Interviewer: What is the target, and where does the binder sit?

Designer: It is a DUF7344 domain-containing protein from Halobacteriales. The binder, a nanobody, is modelled against a largely helical patch and an adjoining loop. Every structure and binding outcome here comes from a computer prediction, with nothing measured.

Interviewer: The target sequence is: MERPPASATMDLSLEDALDCLSNKRRRHTIDIVDASDEPLSLSAVAERVAARQYDVDRDAVTGKQRKAVYTGLYQAHMGKLTAVDAVAFDERAKVLEPAENTAGLAHTLRWLRTQFSGGQRERPRP

The starting nanobody, numbered sequentially rather than by an antibody scheme, is: QVQLVETGGGLVQAGGSLRLSCAASGNTSSIYEMGWYRQAPGKQRELVAAITYRGAATYADSVQGRFTISRDNAKNAVYLQMNSLTPEDTAVYFCNALVDDPSSPEGFEDYWGQGTQVTVSS

Predicted complex (target, then binder):
């Protein structure tokens, strides 16, 4: 029996992966990009991250909230996300797309959340 | 590339009401939020109220419950209903539009109207 295929799809050190995933806004961004069928503008990502961060519907995200998240993503987080191929970012168009490690990191996050009691709180029952 | 025109300012007695209007023209499809700021002499410009294209409204604490912001998407306009006015509300009121601009380093551009004076006499 051969060993299962190596999971070389994440050519990424454990330390770099954990650093990337240590921040809530970066985790939300990875989830949002992984779930999207289309490229997303940074503005659209910021709105969706703000909705999750402030625990409101997208229709209730204020301009101030979105602007704060946009600025933080662009100035503090985008470099870290792109450095580990968690997302691809077109600097000129300000558009995000999946990159080599987006799916692997998103899958890892979903699995990690099932291992902790706090990971299930985002799914309220009707 | 957005122009903002304010109307509705003027002189009013304390306890009275005014309604400010702001119409946007130009490239209005990229406007994320419109609102009102005010500046009294010798003071910094401060937020009064803002509303997003989705209808999410924000108010300064000092006007909460007295002022109401609303919008008319068909006219690209926002309105500020100001009730129970006091002399402390005296200021120049500026319309603002927050416009998404991917070419900007911050991704946004602020546009401002010329301002309209509101004066509340005791």
């Amino acid at each position: 029996m051969e060993r299962p295929p190596a999971s070389a799809t994440m050519d990424l050190s454990l330390e770099d992966a954990l650093d990337c995933l240590s921040n809530k806004r970066r985790r939300h961004t990875i989830d949002i990009v992984d779930a999207s069928d289309e490229p997303l503008s940074l503005s659209a990502v910021a709105e969706r991250v703000a909705a999750r961060q402030y625990d409101v519907d997208r229709d209730a995200v204020t301009g101030k909230q979105r602007k704060a998240v946009y600025t933080g993503l662009y100035q503090a987080h985008m470099g870290k996300l792109t450095a580990v191929d968690a997302v691809a970012f077109d600097e000129r168009a300000k558009v995000l797309e999946p990159a080599e490690n987006t799916a692997g990191l998103a899958h890892t996050l979903r699995w990690l959340r099932t291992q902790f009691s706090g990971g299930q709180r985002e799914r309220p029952r009707p | 590339q957005v122009q903002l025109v304010e109307t509705g300012g003027g002189l009013v007695q304390a306890g009275g009401s005014l309604r400010l209007s702001c119409a946007a023209s130009g490239n209005t499809s990229s406007i994320y939020e419109m609102g009102w700021y005010r500046q009294a002499p010798g003071k910094q410009r401060e937020l009064v109220a803002a509303i997003t294209y989705r209808g999410a409204a924000t108010y300064a604490d000092s006007v909460q419950g007295r002022f109401t912001i609303s919008r008319d998407n068909a006219k690209n306009a926002v309105y500020l209903q100001m009730n129970s006015l006091t002399p402390e509300d005296t200021a120049v009121y500026f319309c603002n539009a927050l416009v998404d601009d991917p070419s900007s380093p911050e991704g946004f551009e602020d546009y401002w109207g010329q301002g309209t004076q509101v004066t509340v006499s005791s």

What happens with asparagine in place of Arg54, in CDR2?

Designer: Predicted binding is weaker. Arg54 forms salt bridges with the target's Glu47 and Asp59, despite lying near its Arg58. A short, neutral asparagine probably gives up more attraction than it relieves repulsion.

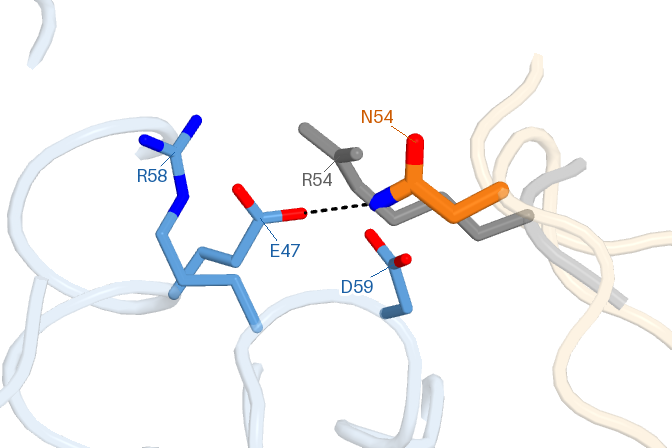
Asparagine (new, orange) in place of Arg54 (old, gray), with target Glu47, Arg58 and Asp59 (blue). These views use one predicted model apiece and draw its polar contacts as dashes; a bond that most other predictions lack is treated as absent in the text.

Interviewer: And leucine in place of Gly107, in CDR3?

Designer: That mutant is predicted to bind far worse. Glycine only grazes the target's Tyr70, and with leucine the nanobody cannot be placed reliably. The loop may need glycine's small size or flexibility.

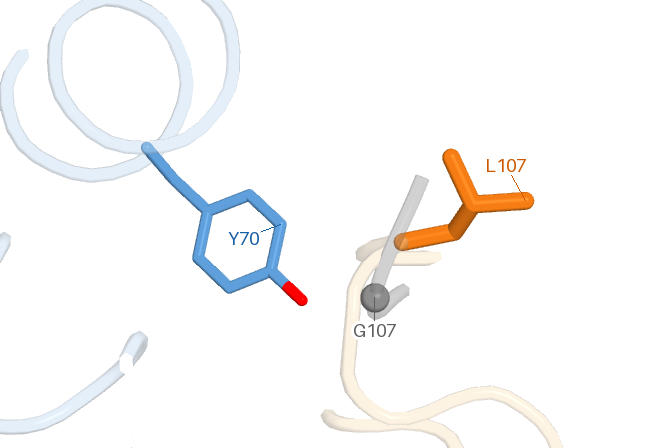
Leucine in place of Gly107, with target Tyr70.

Interviewer: Next door, isoleucine in place of Glu106?

Designer: It is predicted to be harmless, but is not kept. Either side chain just brushes the target's Tyr70. The binder's Pro105 gains a backbone hydrogen bond to target Tyr74, without evident benefit.

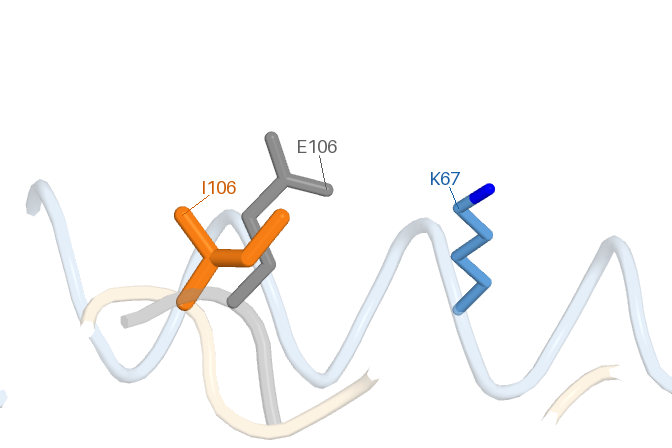
Isoleucine in place of Glu106, with target Lys67.

Interviewer: What about leucine in place of Glu106, tyrosine in place of Gly107 and threonine in place of Asp110?

Designer: Predicted binding is much weaker. The original residues lightly touch the target's Tyr70 or Lys67, and the mutant has no dependable placement. Losing the glycine again is a plausible cause, though the effects cannot be separated.

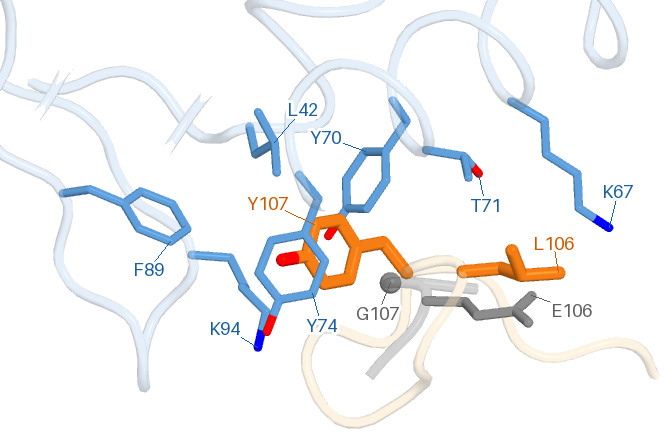
Leucine and tyrosine in place of Glu106 and Gly107, overlaid on the parent's pose, with target Lys67, Tyr70 and Tyr74.

Interviewer: Histidine in place of Thr52, tyrosine in place of Asp100 and valine in place of Glu106?

Designer: This is expected to be a far weaker binder. In the parent, Thr52 rests against target Thr62, Asp100 pairs with target Arg66, and Glu106 makes little contact. The mutant's arrangement is uncertain, but tyrosine cannot keep that salt bridge, which may contribute.

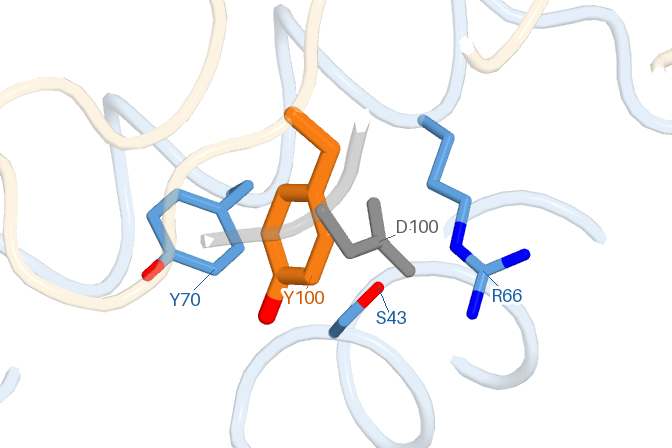
Tyrosine in place of Asp100, with target Ser43, Arg66 and Tyr70.

Interviewer: How about leucine in place of Phe108, in CDR3?

Designer: Predicted binding is stronger, and this becomes the parent. Leucine still lies against the target's Arg66 and Lys67 but trades its Tyr70 for Gly63. The binder's Glu106 gains a salt bridge to Lys67, and its Tyr32 a hydrogen bond to the target's Val61 backbone, while CDR2 loses some packing. The smaller side chain seems to let the nanobody settle differently.

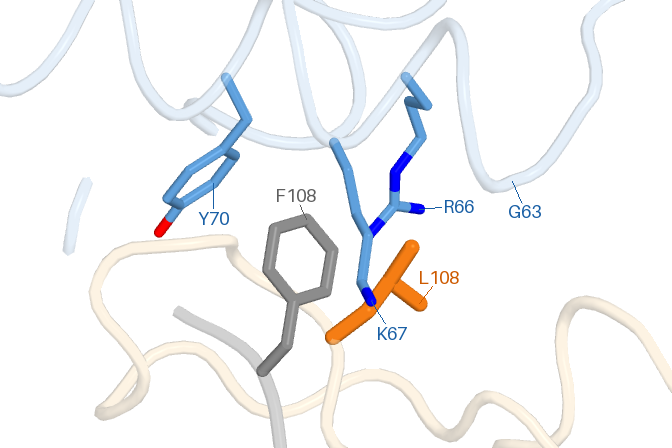
Leucine in place of Phe108, with target Gly63, Arg66, Lys67 and Tyr70.

Interviewer: Then lysine in place of Leu108?

Designer: It is predicted to be very harmful. No clear binding arrangement emerges. Lysine would bring a positive charge to where leucine meets the target's Arg66 and Lys67, so repulsion is plausible.

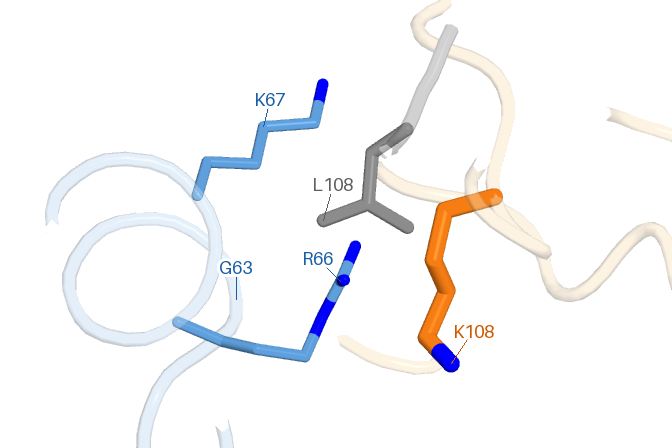
Lysine in place of Leu108, with target Gly63, Arg66 and Lys67.

Interviewer: Glutamate in place of Asp100, also in CDR3?

Designer: The mutant is predicted to bind better and is carried forward. Both acids form a salt bridge with the target's Arg66, so the contacts alone don't explain the gain. Glutamate's extra reach may allow a more comfortable geometry.

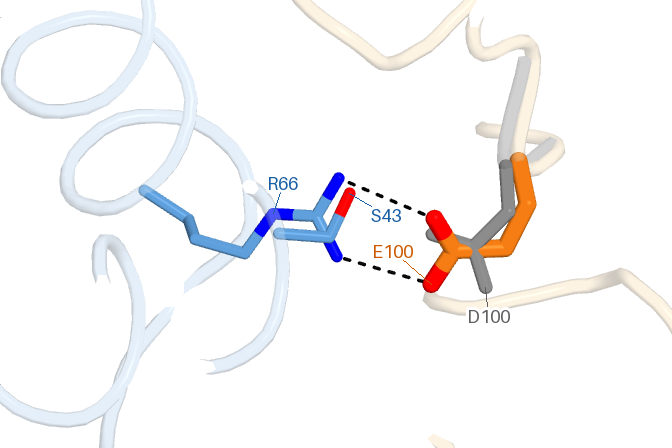
Glutamate in place of Asp100, with target Ser43 and Arg66.

Interviewer: And glutamate in place of Leu108?

Designer: Predicted binding is far weaker, with no trustworthy pose. Since both charges fare badly here, the position probably needs nonpolar packing against the target's Gly63 and the hydrocarbon stems of its Arg66 and Lys67.

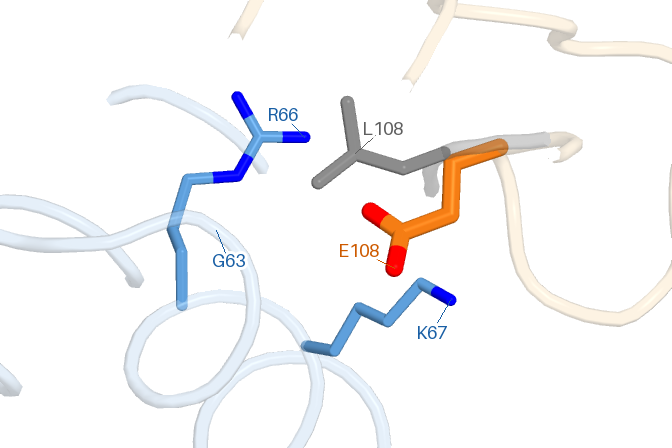
Glutamate in place of Leu108, overlaid on the parent's pose, with target Gly63, Arg66 and Lys67.

Interviewer: What of valine in place of Tyr53, isoleucine in place of Leu98 and valine in place of Pro102?

Designer: Together they are predicted to be very harmful. The parent's Leu98 sits against target Gly63, while its Tyr53 and Pro102 only skim the surface. The mutant's position is unresolved. Packing or loop shape could suffer, but no single replacement can be blamed.

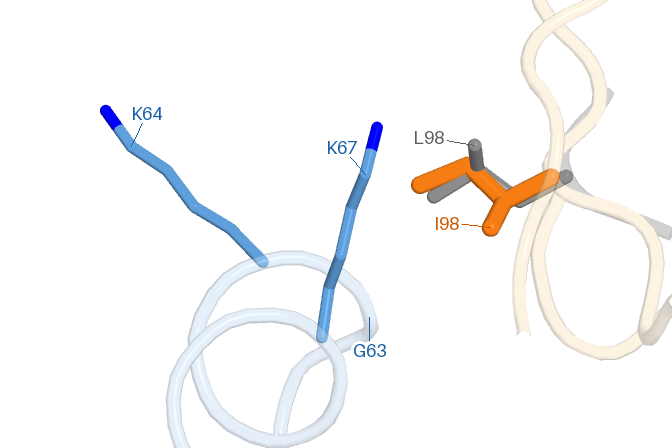
Isoleucine in place of Leu98, with target Gly63, Lys64 and Lys67.

Interviewer: Aspartate in place of Leu98, on its own?

Designer: That is expected to be a weaker binder. Aspartate gains a salt bridge to the target's Lys67, but the binder's Glu106 loses its own, and neither position 98 nor Leu108 now packs against target Gly63. It appears to exchange one charge pair for another while sacrificing packing.

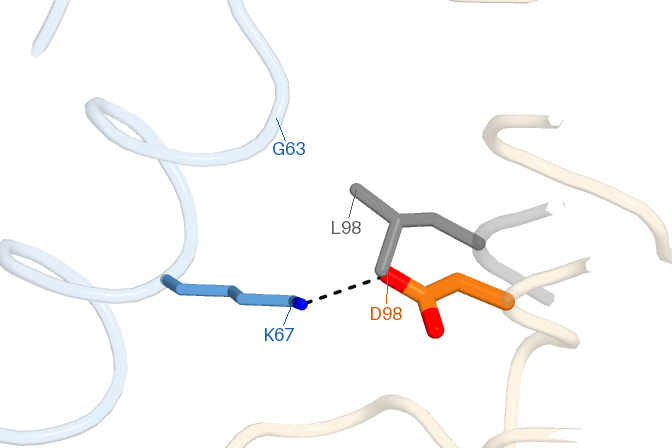
Aspartate in place of Leu98, with target Gly63 and Lys67.

Interviewer: Lysine in place of Tyr53, tryptophan in place of Glu106 and tyrosine in place of Gly107?

Designer: The mutant is predicted to bind much worse. In this parent, Tyr53 grazes target Glu47, Glu106 pairs with target Lys67, and the Gly107 backbone hydrogen-bonds to target Arg66. Bulky rings could disrupt those CDR3 contacts, though the modelled complex is too uncertain to tell.

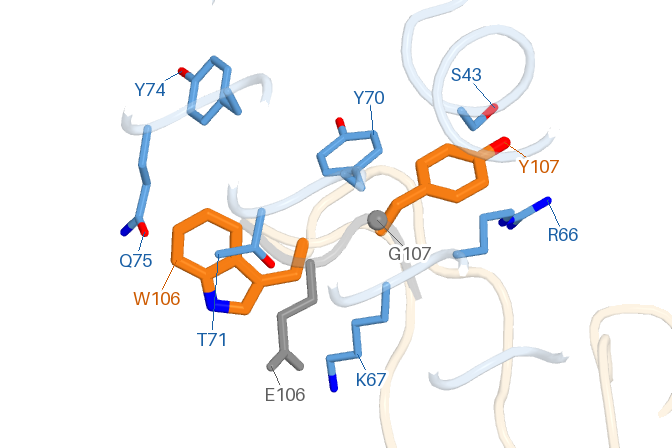
Tryptophan and tyrosine in place of Glu106 and Gly107, with target Arg66, Lys67, Tyr70 and Tyr74.

Interviewer: And just tryptophan in place of Glu106?

Designer: Predicted binding is far weaker. Tryptophan lies against the target's Lys67 and Thr71, but the salt bridge is gone. Isoleucine is tolerated in the starting design, which lacks that bridge, so the cost may reflect lost charge, added bulk or both.

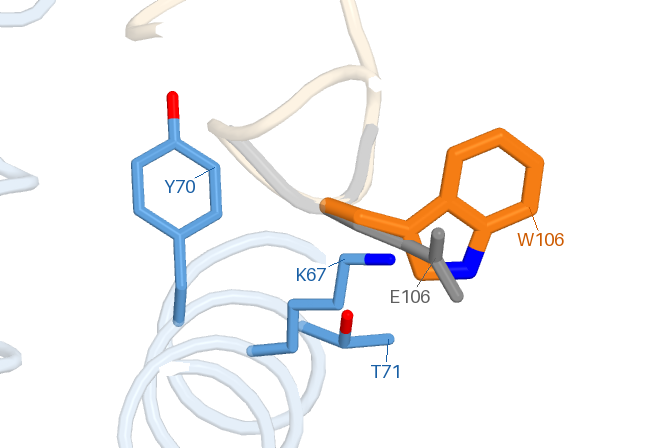
Tryptophan in place of Glu106, with target Lys67, Tyr70 and Thr71.

Interviewer: In CDR1, leucine in place of Glu33?

Designer: It is expected to be a much weaker binder. Glu33 hydrogen-bonds to the backbone of the target's Gly63, at the start of a helix, where an acid is often favorable. Leucine's side chain cannot do that, which may explain why no convincing pose remains.

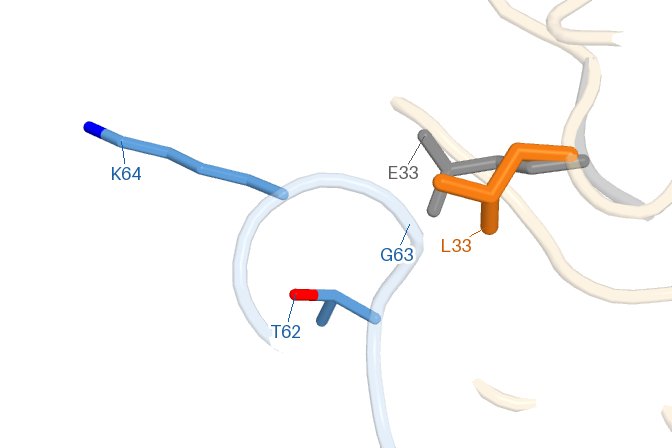
Leucine in place of Glu33, overlaid on the parent's pose, with target Thr62, Gly63 and Lys64.

Interviewer: Glycine in place of Ser30, leucine in place of Thr52 and threonine in place of Glu109?

Designer: The combination is predicted to be helpful and becomes the parent. Thr52 by now only brushes the target's loop, whereas leucine packs against its Ala60 and Val61. Binder positions 30 and 109 make no lasting contact before or after, and Arg54 loses its bridge to target Glu47. The new nonpolar packing is a possible explanation, but no mutant isolates it.

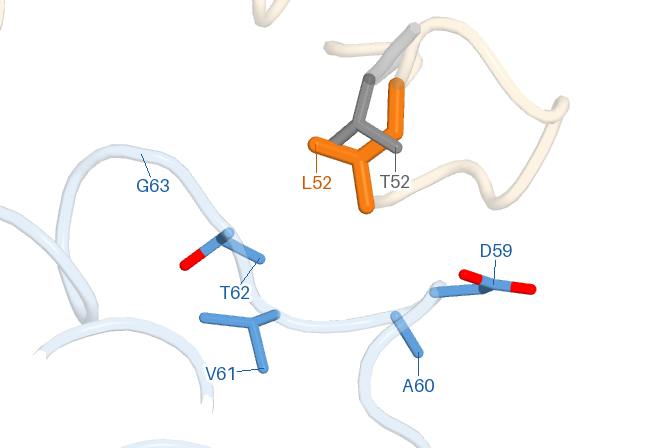
Leucine in place of Thr52, with target Asp59 through Gly63.

Interviewer: What about serine in place of Glu100?

Designer: Predicted binding is much weaker. Serine hardly reaches the target's Arg66, and the salt bridge disappears, suggesting that this charge pair is an anchor.

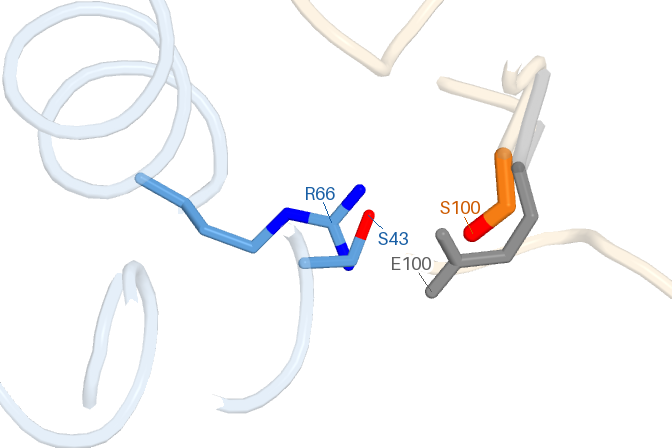
Serine in place of Glu100, with target Ser43 and Arg66.

Interviewer: And isoleucine in place of Pro105, in CDR3?

Designer: Predicted binding is about the same, so proline stays. It skims the target's Tyr70, Thr71 and Tyr74, while isoleucine packs against Tyr74. Closer contact there apparently adds little.

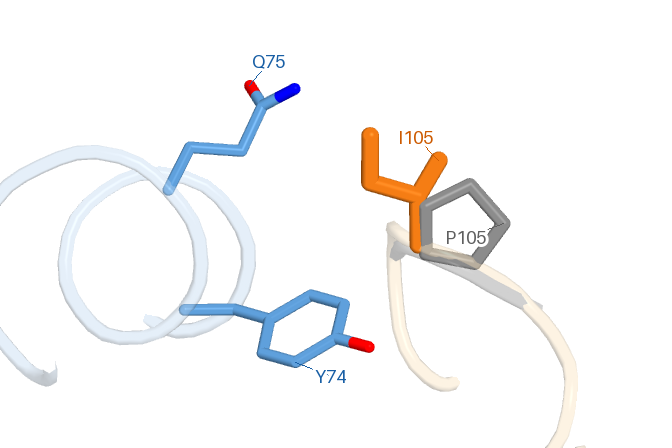
Isoleucine in place of Pro105, with target Tyr74 and Gln75.

Interviewer: Which design comes out best?

Designer: The one carrying Gly30, Leu52, Glu100, Leu108 and Thr109. It is predicted to bind far better than the start, with a confidently modelled interface.

Its sequence is: QVQLVETGGGLVQAGGSLRLSCAASGNTSGIYEMGWYRQAPGKQRELVAAILYRGAATYADSVQGRFTISRDNAKNAVYLQMNSLTPEDTAVYFCNALVEDPSSPEGLTDYWGQGTQVTVSS

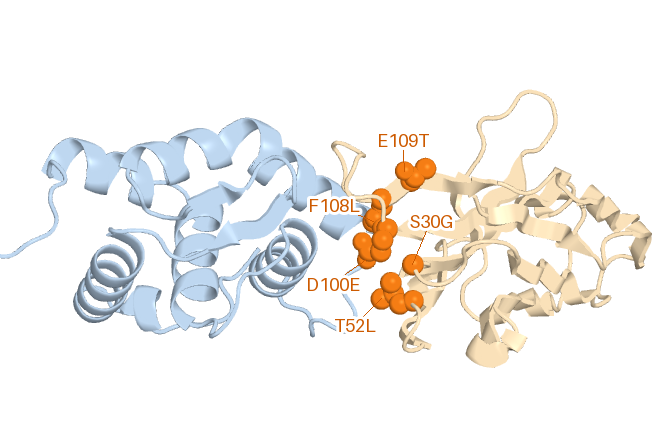
The final complex, with the target pale blue, the binder pale orange and side chains that differ from the start as orange spheres.

Interviewer: So what does this target want from a binder?

Designer: The predictions favor nonpolar packing around the target's Gly63, flanked by complementary charges. The binder's Leu98 and Leu108 supply that packing, and its Leu52 covers target Ala60 and Val61. An acid at binder position 100, preferably glutamate, pairs with target Arg66. In the final model, binder Asp110 forms the salt bridge to target Lys67, with Glu106 of the binder packed against the same lysine, and binder Arg54 pairs with target Asp59. In CDR1, Tyr32 and Glu33 hydrogen-bond to the target's backbone.

The predictions disfavor charge at binder position 108, aspartate at 98, tryptophan at 106, bulk in place of Gly107, and giving up Glu33, Arg54 or the acid at 100. Extra contact with the target's Tyr74 brings no predicted gain.